The binder, an antibody Fv, covered a largely helical face of the polymerase nucleotidyl transferase domain-containing protein, where leucines and aromatic rings lay among glutamates, along with the polar loops beside it.

Target sequence: MDKTDIERIRRDFEFLSDQVLAIVVYGSRAKDEETERSDIDVCIVAPNRDTSQIYKETLPLIYDIKIFELMPLYLKMKVIENHKIVYTSDLLEFYEYLYFFRKLWKDQKHRQKITKEEALHIFG

Starting design: VH: EVQLVQSGAEVKKPGASVKVSCKASGYTFTSFFMHWVRQAPGQGLEWIGYIYPQYSFTTYARKFQGRVTMTADTSTSTVYMELSSLRSEDTAVYYCARTSPGRGSIMEYWGQGTLVTVSS VL: DVQVTQSPSSLSASVGDRVTITCRSSQSSEDEDGKNYLSWYLHKPGKAPQLLIYEASKRASGVPDRFSGSGSGTDFTLTISSLQPEDFATYYCQQLNFMSRTFGQGTKVEIK

Predicted structure:
Amino acid sequence: MDKTDIERIRRDFEFLSDQVLAIVVYGSRAKDEETERSDIDVCIVAPNRDTSQIYKETLPLIYDIKIFELMPLYLKMKVIENHKIVYTSDLLEFYEYLYFFRKLWKDQKHRQKITKEEALHIFG
Amino acid sequence: EVQLVQSGAEVKKPGASVKVSCKASGYTFTSFFMHWVRQAPGQGLEWIGYIYPQYSFTTYARKFQGRVTMTADTSTSTVYMELSSLRSEDTAVYYCARTSPGRGSIMEYWGQGTLVTVSS
Amino acid sequence: DVQVTQSPSSLSASVGDRVTITCRSSQSSEDEDGKNYLSWYLHKPGKAPQLLIYEASKRASGVPDRFSGSGSGTDFTLTISSLQPEDFATYYCQQLNFMSRTFGQGTKVEIK
């Protein structure tokens, strides 16, 4: 996905720019693995907005739209790990907000791994 | 209508701890970063850190690591900043400040300030 | 650690004067999006600080047109085009970096 594609998508979402922290593309298009039949997966990041209203306002668009705040953590991580930024109102805030979920995921994944190793070695 | 109301002035002895509160109203408390900033007499503004209340995610300036703890109580919409092992240099007015929507890098709304005096 | 230095430390001026304050940082304030994360605050004794400028040049809501910000990278300027009686205060720049916020030491603007 090149800069021309990103700018086209940015224009389609310009009506939301005062309402969101970021708009990103993720999935196969962000990994440059898209096919001709791939939908464009767009994630709207809006930590202090009414997600119902944002979802309704975006229904007419051709994109597969997800709201970041409504995604379970494992899906949030797919967005965090591989995305292209279409728009952000504050890049520093966006990175600091995403960083929290990276830490939460790392802690959750670490505990699951340690628990298994603990059961095997804890008092051996 | 955004309001940040801080707890009253405190006098402490060196080595003690102080816990300053900041009660928020007029917005969705959990969805905004809350910063703490202080000003010692004759000195400039100094950033202490921030908390994101929804997840209690904190970041502290290096100078305050190990002495500061920030917490949030979502049931009362209140952020707390606790500073331990107080020294006379910690005498300052302490401010809480909330960021703007989608401009979390700026401190738009401020509390009235809390004077903390550390004296022997 | 980021170091932020303002010039001058203080100045004396009269109502109607043009005032210029500079801010220099040891690290660039420009991020990947091309924006400069540098803010200016006004602070009067006994009052909370007030945001004036963000992203180097954007005025916060309700801030008069006489306040303007400019600069990029490591060098920034706050200009007050015609000083008013309410503008006598201490001014701070603040550089914003990932998980860090650094204030300059301040510039006191006093009545001449």

All structures and outcomes here were predicted, and none was measured. Binder residues are marked HC (heavy chain) or LC (light chain), unmarked residues are the target's, and numbering is sequential along each chain.

Round 1 made LC F98→V, replacing a ring that lay against Y95, E96 and Y99. Predicted affinity fell sharply, and the start remained the working design. The complex could not be modelled reliably; valine was probably too short to cover that stretch of helix.

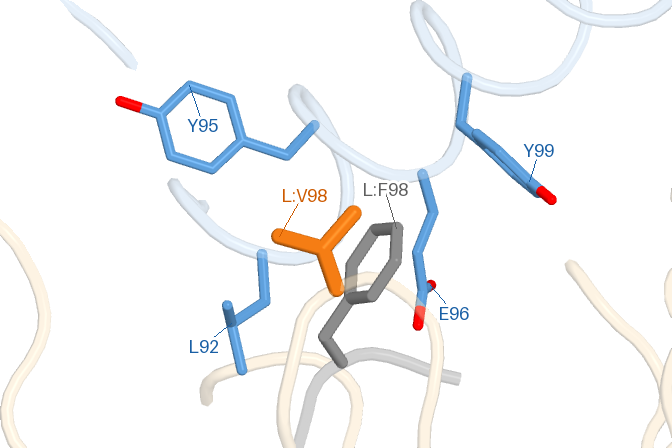
LC F98→V beside L92, Y95, E96 and Y99, with the old side chain gray, the new one orange and target residues blue. In every panel, a dashed line is a polar contact in that particular model; some don't hold up in repeat predictions, and the text doesn't count them.

Round 2 combined HC Y55→K with LC M99→F. The tyrosine touched F100 and F101, while the methionine touched E96 and Y99 and hydrogen-bonded to E96 through its backbone. The pair was predicted to reduce affinity greatly. No dependable pose emerged, and either a charge beside aromatic rings or a rigid replacement for methionine could have been responsible.

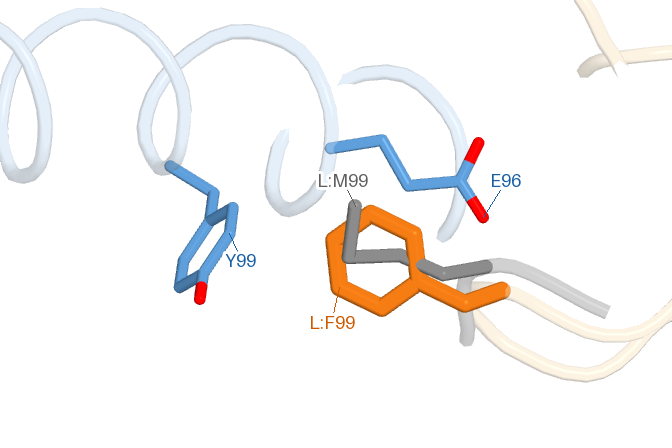
LC M99→F near E96 and Y99, overlaid on the earlier pose.

Round 3 tried HC Y50→N and HC Y55→W, changing a hydrogen-bond partner of E96 and the ring against F100 and F101. The set ranked far below the working design in the predictions. Its placement was uncertain. Asparagine may have fallen short of E96, or tryptophan may have crowded its neighbours.

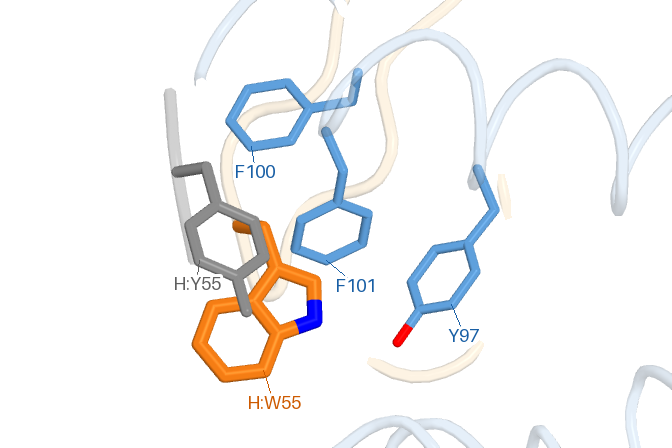
HC Y55→W with Y97, F100 and F101.

Round 4 made HC S31→H, where serine touched N48 and hydrogen-bonded to the P47 backbone. In the modelled complex, the variant bound more favorably, and it became the working design. Histidine lay along P47, N48 and R49 and hydrogen-bonded with N48, suggesting that a larger polar side chain covered this loop better. Elsewhere, HC Y50 took up contact with F100 as HC Y55 lost it, and HC F57 traded Y99 and K103 for F101.

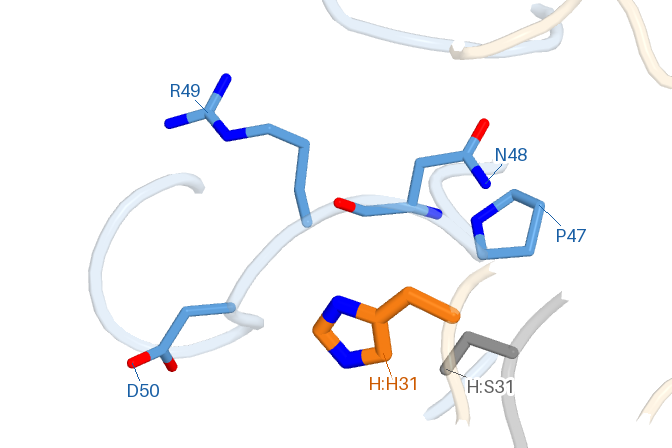
HC S31→H with P47, N48, R49 and D50.

Round 5 paired HC H31→E, at that same loop contact, with LC K35→R, whose lysine grazed T88 and S89. Recognition was predicted to deteriorate. The binder adopted a different pose, with the glutamate making no lasting contact and the arginine near the positively charged K103. Both lost loop packing and charge repulsion were plausible causes.

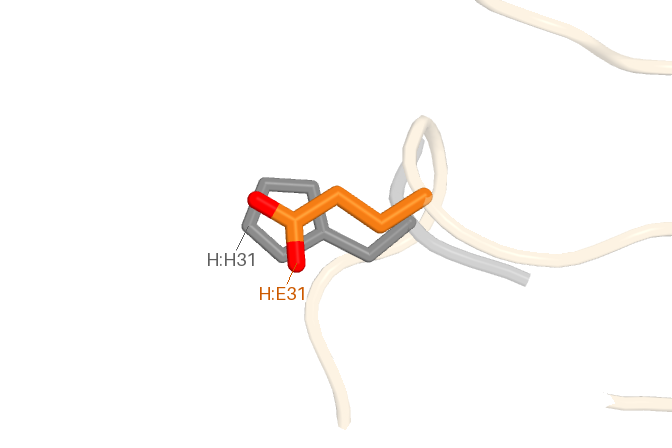
HC H31→E, with the old binder overlaid on the new pose and no target residue near enough to draw.

Round 6 introduced LC D33→G and LC F98→N. The aspartate rested on L91, and the phenylalanine on the helix around Y95. The variant was predicted to be a much weaker binder and had no trustworthy pose. Loss of the ring would fit round 1, although glycine might also have loosened its own loop.

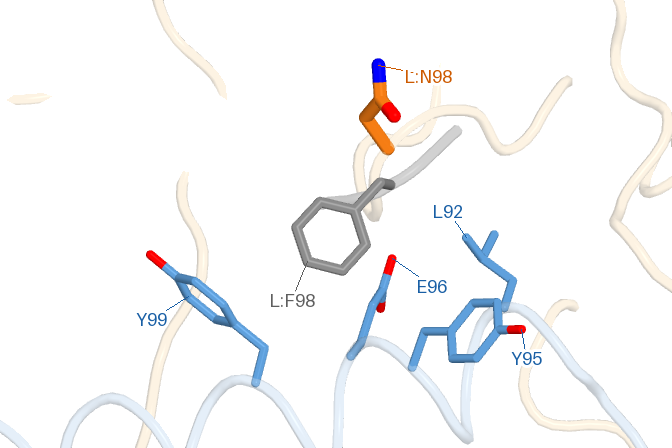
LC F98→N with L92, Y95, E96 and Y99, overlaid on the earlier pose.

Round 7 made HC G102→N and HC E108→A. The glycine backbone hydrogen-bonded to N48 and S89; the glutamate had no persistent target contact. Predicted affinity improved, and both substitutions were kept. Asparagine retained the S89 bond, touched V20 and hydrogen-bonded to the backbones of D18 and Q19. An amide suits exposed backbone and offered a likely explanation, but its effect was not separated from that of removing the charge.

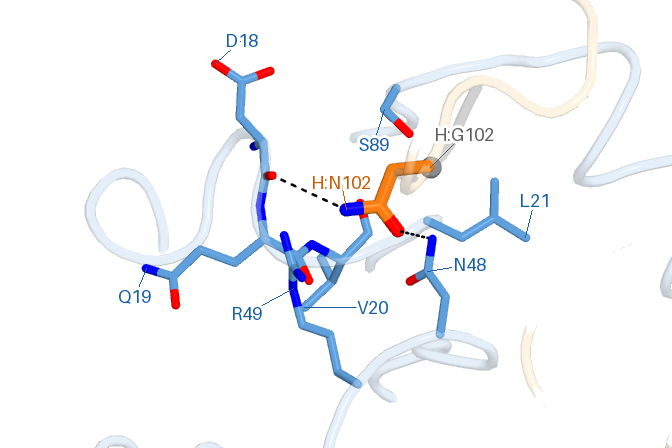
HC G102→N among D18, Q19, V20, L21, N48 and S89.

Round 8 tested HC Y55→M and LC L96→T, at residues touching F101 and L92 respectively. Together they were predicted to reduce affinity severely. Methionine only brushed F101 and L104, while threonine still met L92. Lost aromatic packing may have mattered, as may a smaller, more polar partner for L92.

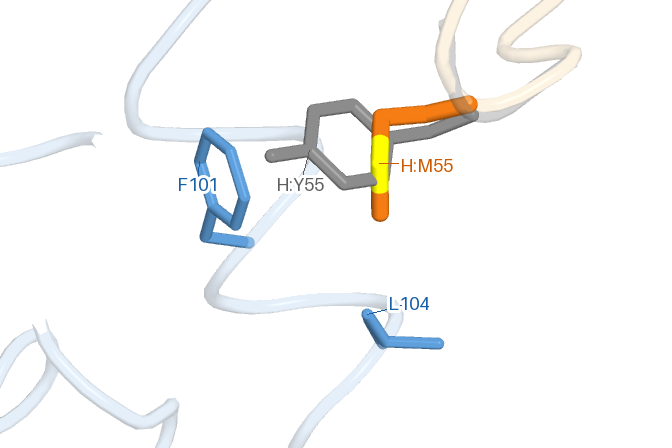
HC Y55→M with F101 and L104.

Round 9 combined HC H31→R with LC D33→F. At this stage the histidine touched P47 and N48, and the aspartate touched L91. The set outperformed the working design in the predictions and replaced it. Arginine stretched along P47 to D50, hydrogen-bonding with N48 and the R49 backbone, and phenylalanine lay on L91. HC Y52 gained a bond to the P47 backbone, while LC E32 lost Y95. Wider loop coverage and a nonpolar partner for leucine could each have helped.

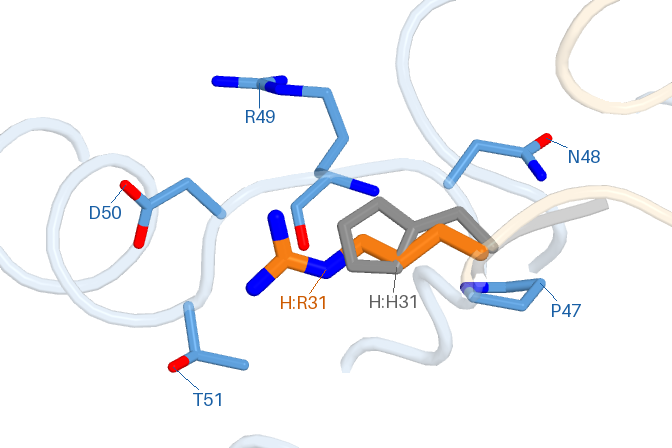
HC H31→R with P47, N48, R49, D50 and T51.

Round 10 tried HC Y50→M and HC S100→Q. The tyrosine hydrogen-bonded to E96 and touched F100; the serine skimmed N48. In the modelled complex, the variant bound about as favorably as the working design and was not kept. Methionine held F100 without the E96 bond, glutamine found no stable partner, and HC F33 shifted from E93 to F100. That hydrogen bond therefore seemed dispensable when packing remained.

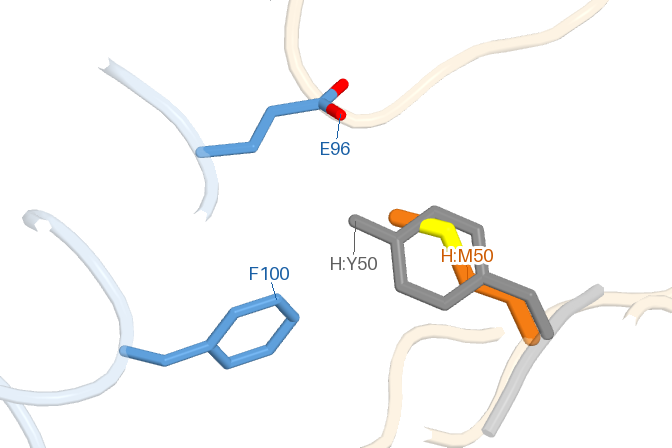
HC Y50→M with E96 and F100.

Round 11 made HC R103→N and LC F33→H, at a salt bridge to D18 and a contact with L91. Recognition was expected to continue essentially unaltered, so the working design stood. The asparagine backbone bonded to E93, histidine stayed on L91, and LC Y37 gained a bond to D90. These contacts perhaps offset losing the salt bridge and the bond from HC N102 to Q19.

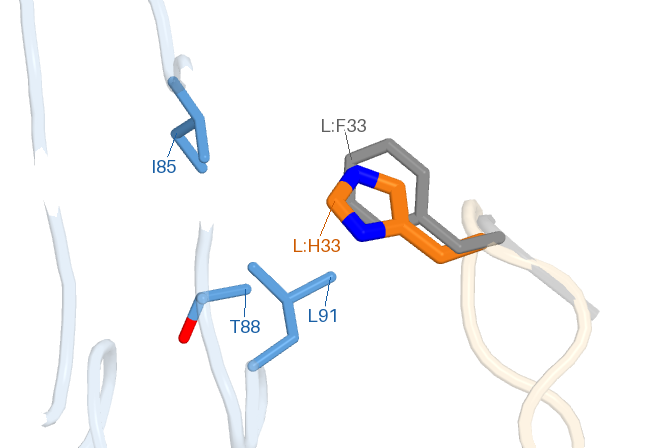
LC F33→H with I85, T88 and L91.

Round 12 tested HC Y55→R alone, replacing the ring against F101. The variant was the weaker predicted binder. Arginine lay on F100 instead, and neighbouring contacts rearranged, with HC Y50 losing F100 and HC Y52 its bond to P47. Tyrosine apparently fitted this aromatic patch better than a flexible, charged chain.

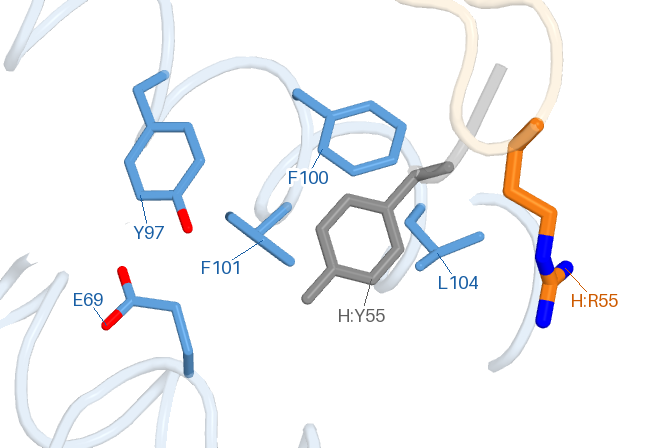
HC Y55→R with E69, Y97, F100, F101 and L104.

Round 13 made LC R101→T, where arginine formed a salt bridge with E96. Predicted affinity dropped steeply. No reliable pose was obtained, but short, neutral threonine presumably left E96 without its countercharge.

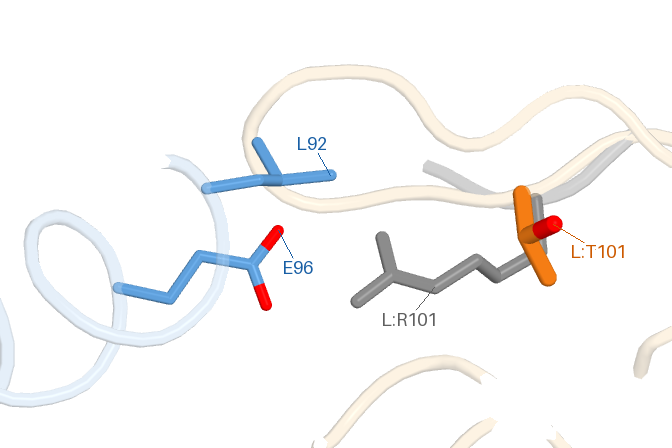
LC R101→T near L92 and E96, overlaid on the earlier pose.

Round 14 paired HC N102→L with LC F98→I. The asparagine side chain bonded to the backbones of D18, Q19 and L21, and the ring spanned L92, Y95, E96 and Y99. The pair was predicted to reduce affinity. Leucine touched D18 through V20 but could not make those bonds, and isoleucine reached only L92 and Y95. HC R31 and HC Y52 also lost hydrogen bonds, so the cost may have been shared.

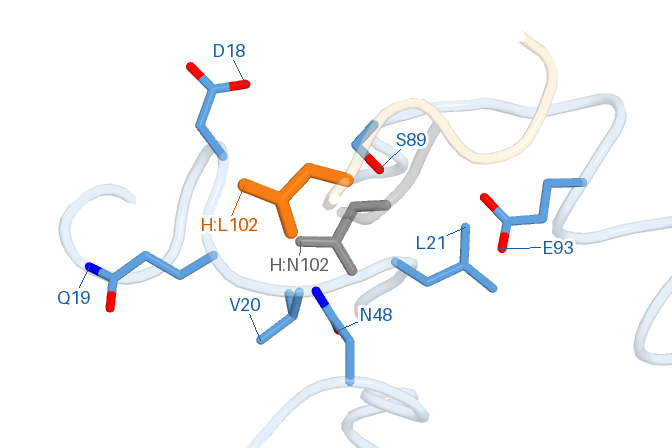
HC N102→L among D18, Q19, V20, L21 and S89.

Round 15 made HC P101→Q, where proline lightly touched N48. The variant roughly matched the working design in the predictions and was not retained. Glutamine made fuller contact with N48, and the contacts did not explain why this brought no gain.

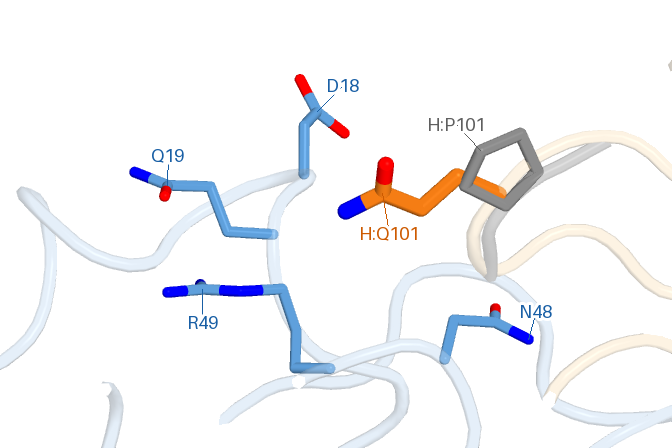
HC P101→Q with D18, Q19, N48 and R49.

The best design overall came from round 9 and carried HC S31→R, HC G102→N, HC E108→A and LC D33→F. It ranked far above the start, with a confidently predicted interface.

Final design: VH: EVQLVQSGAEVKKPGASVKVSCKASGYTFTRFFMHWVRQAPGQGLEWIGYIYPQYSFTTYARKFQGRVTMTADTSTSTVYMELSSLRSEDTAVYYCARTSPNRGSIMAYWGQGTLVTVSS VL: DVQVTQSPSSLSASVGDRVTITCRSSQSSEDEFGKNYLSWYLHKPGKAPQLLIYEASKRASGVPDRFSGSGSGTDFTLTISSLQPEDFATYYCQQLNFMSRTFGQGTKVEIK

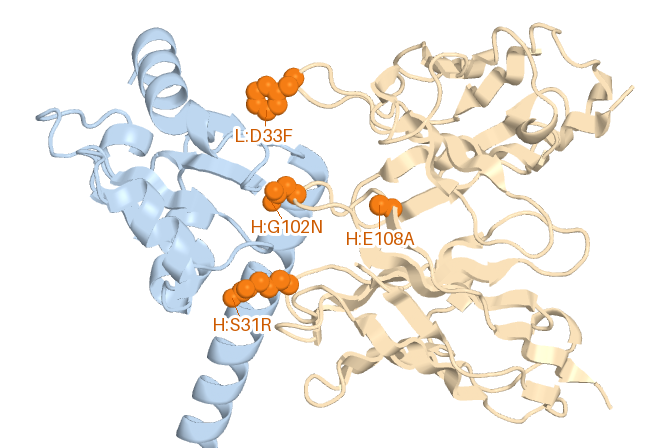
The final complex, with the target pale blue, the binder pale orange and side chains that differ from the start as orange spheres.

Against this target, the predictions favored aromatic rings on the helical face, LC F98 by Y95 and Y99 and HC Y55 by F101, together with the positive charge of LC R101 opposite E96. At the loops they favored a large polar or basic side chain at HC 31 along P47 to D50, and an amide at HC 102 for the backbone around Q19. Support for HC R31, HC N102, HC A108 and a ring at LC 33 over L91 came only from paired substitutions. HC 50, 100, 101 and 103 tolerated some change. The predictions argued against shrinking LC F98, replacing LC R101 with a short neutral residue or putting a positive charge at HC 55, and, less directly, against other replacements at HC 55, an acid at HC 31 and leucine at HC 102.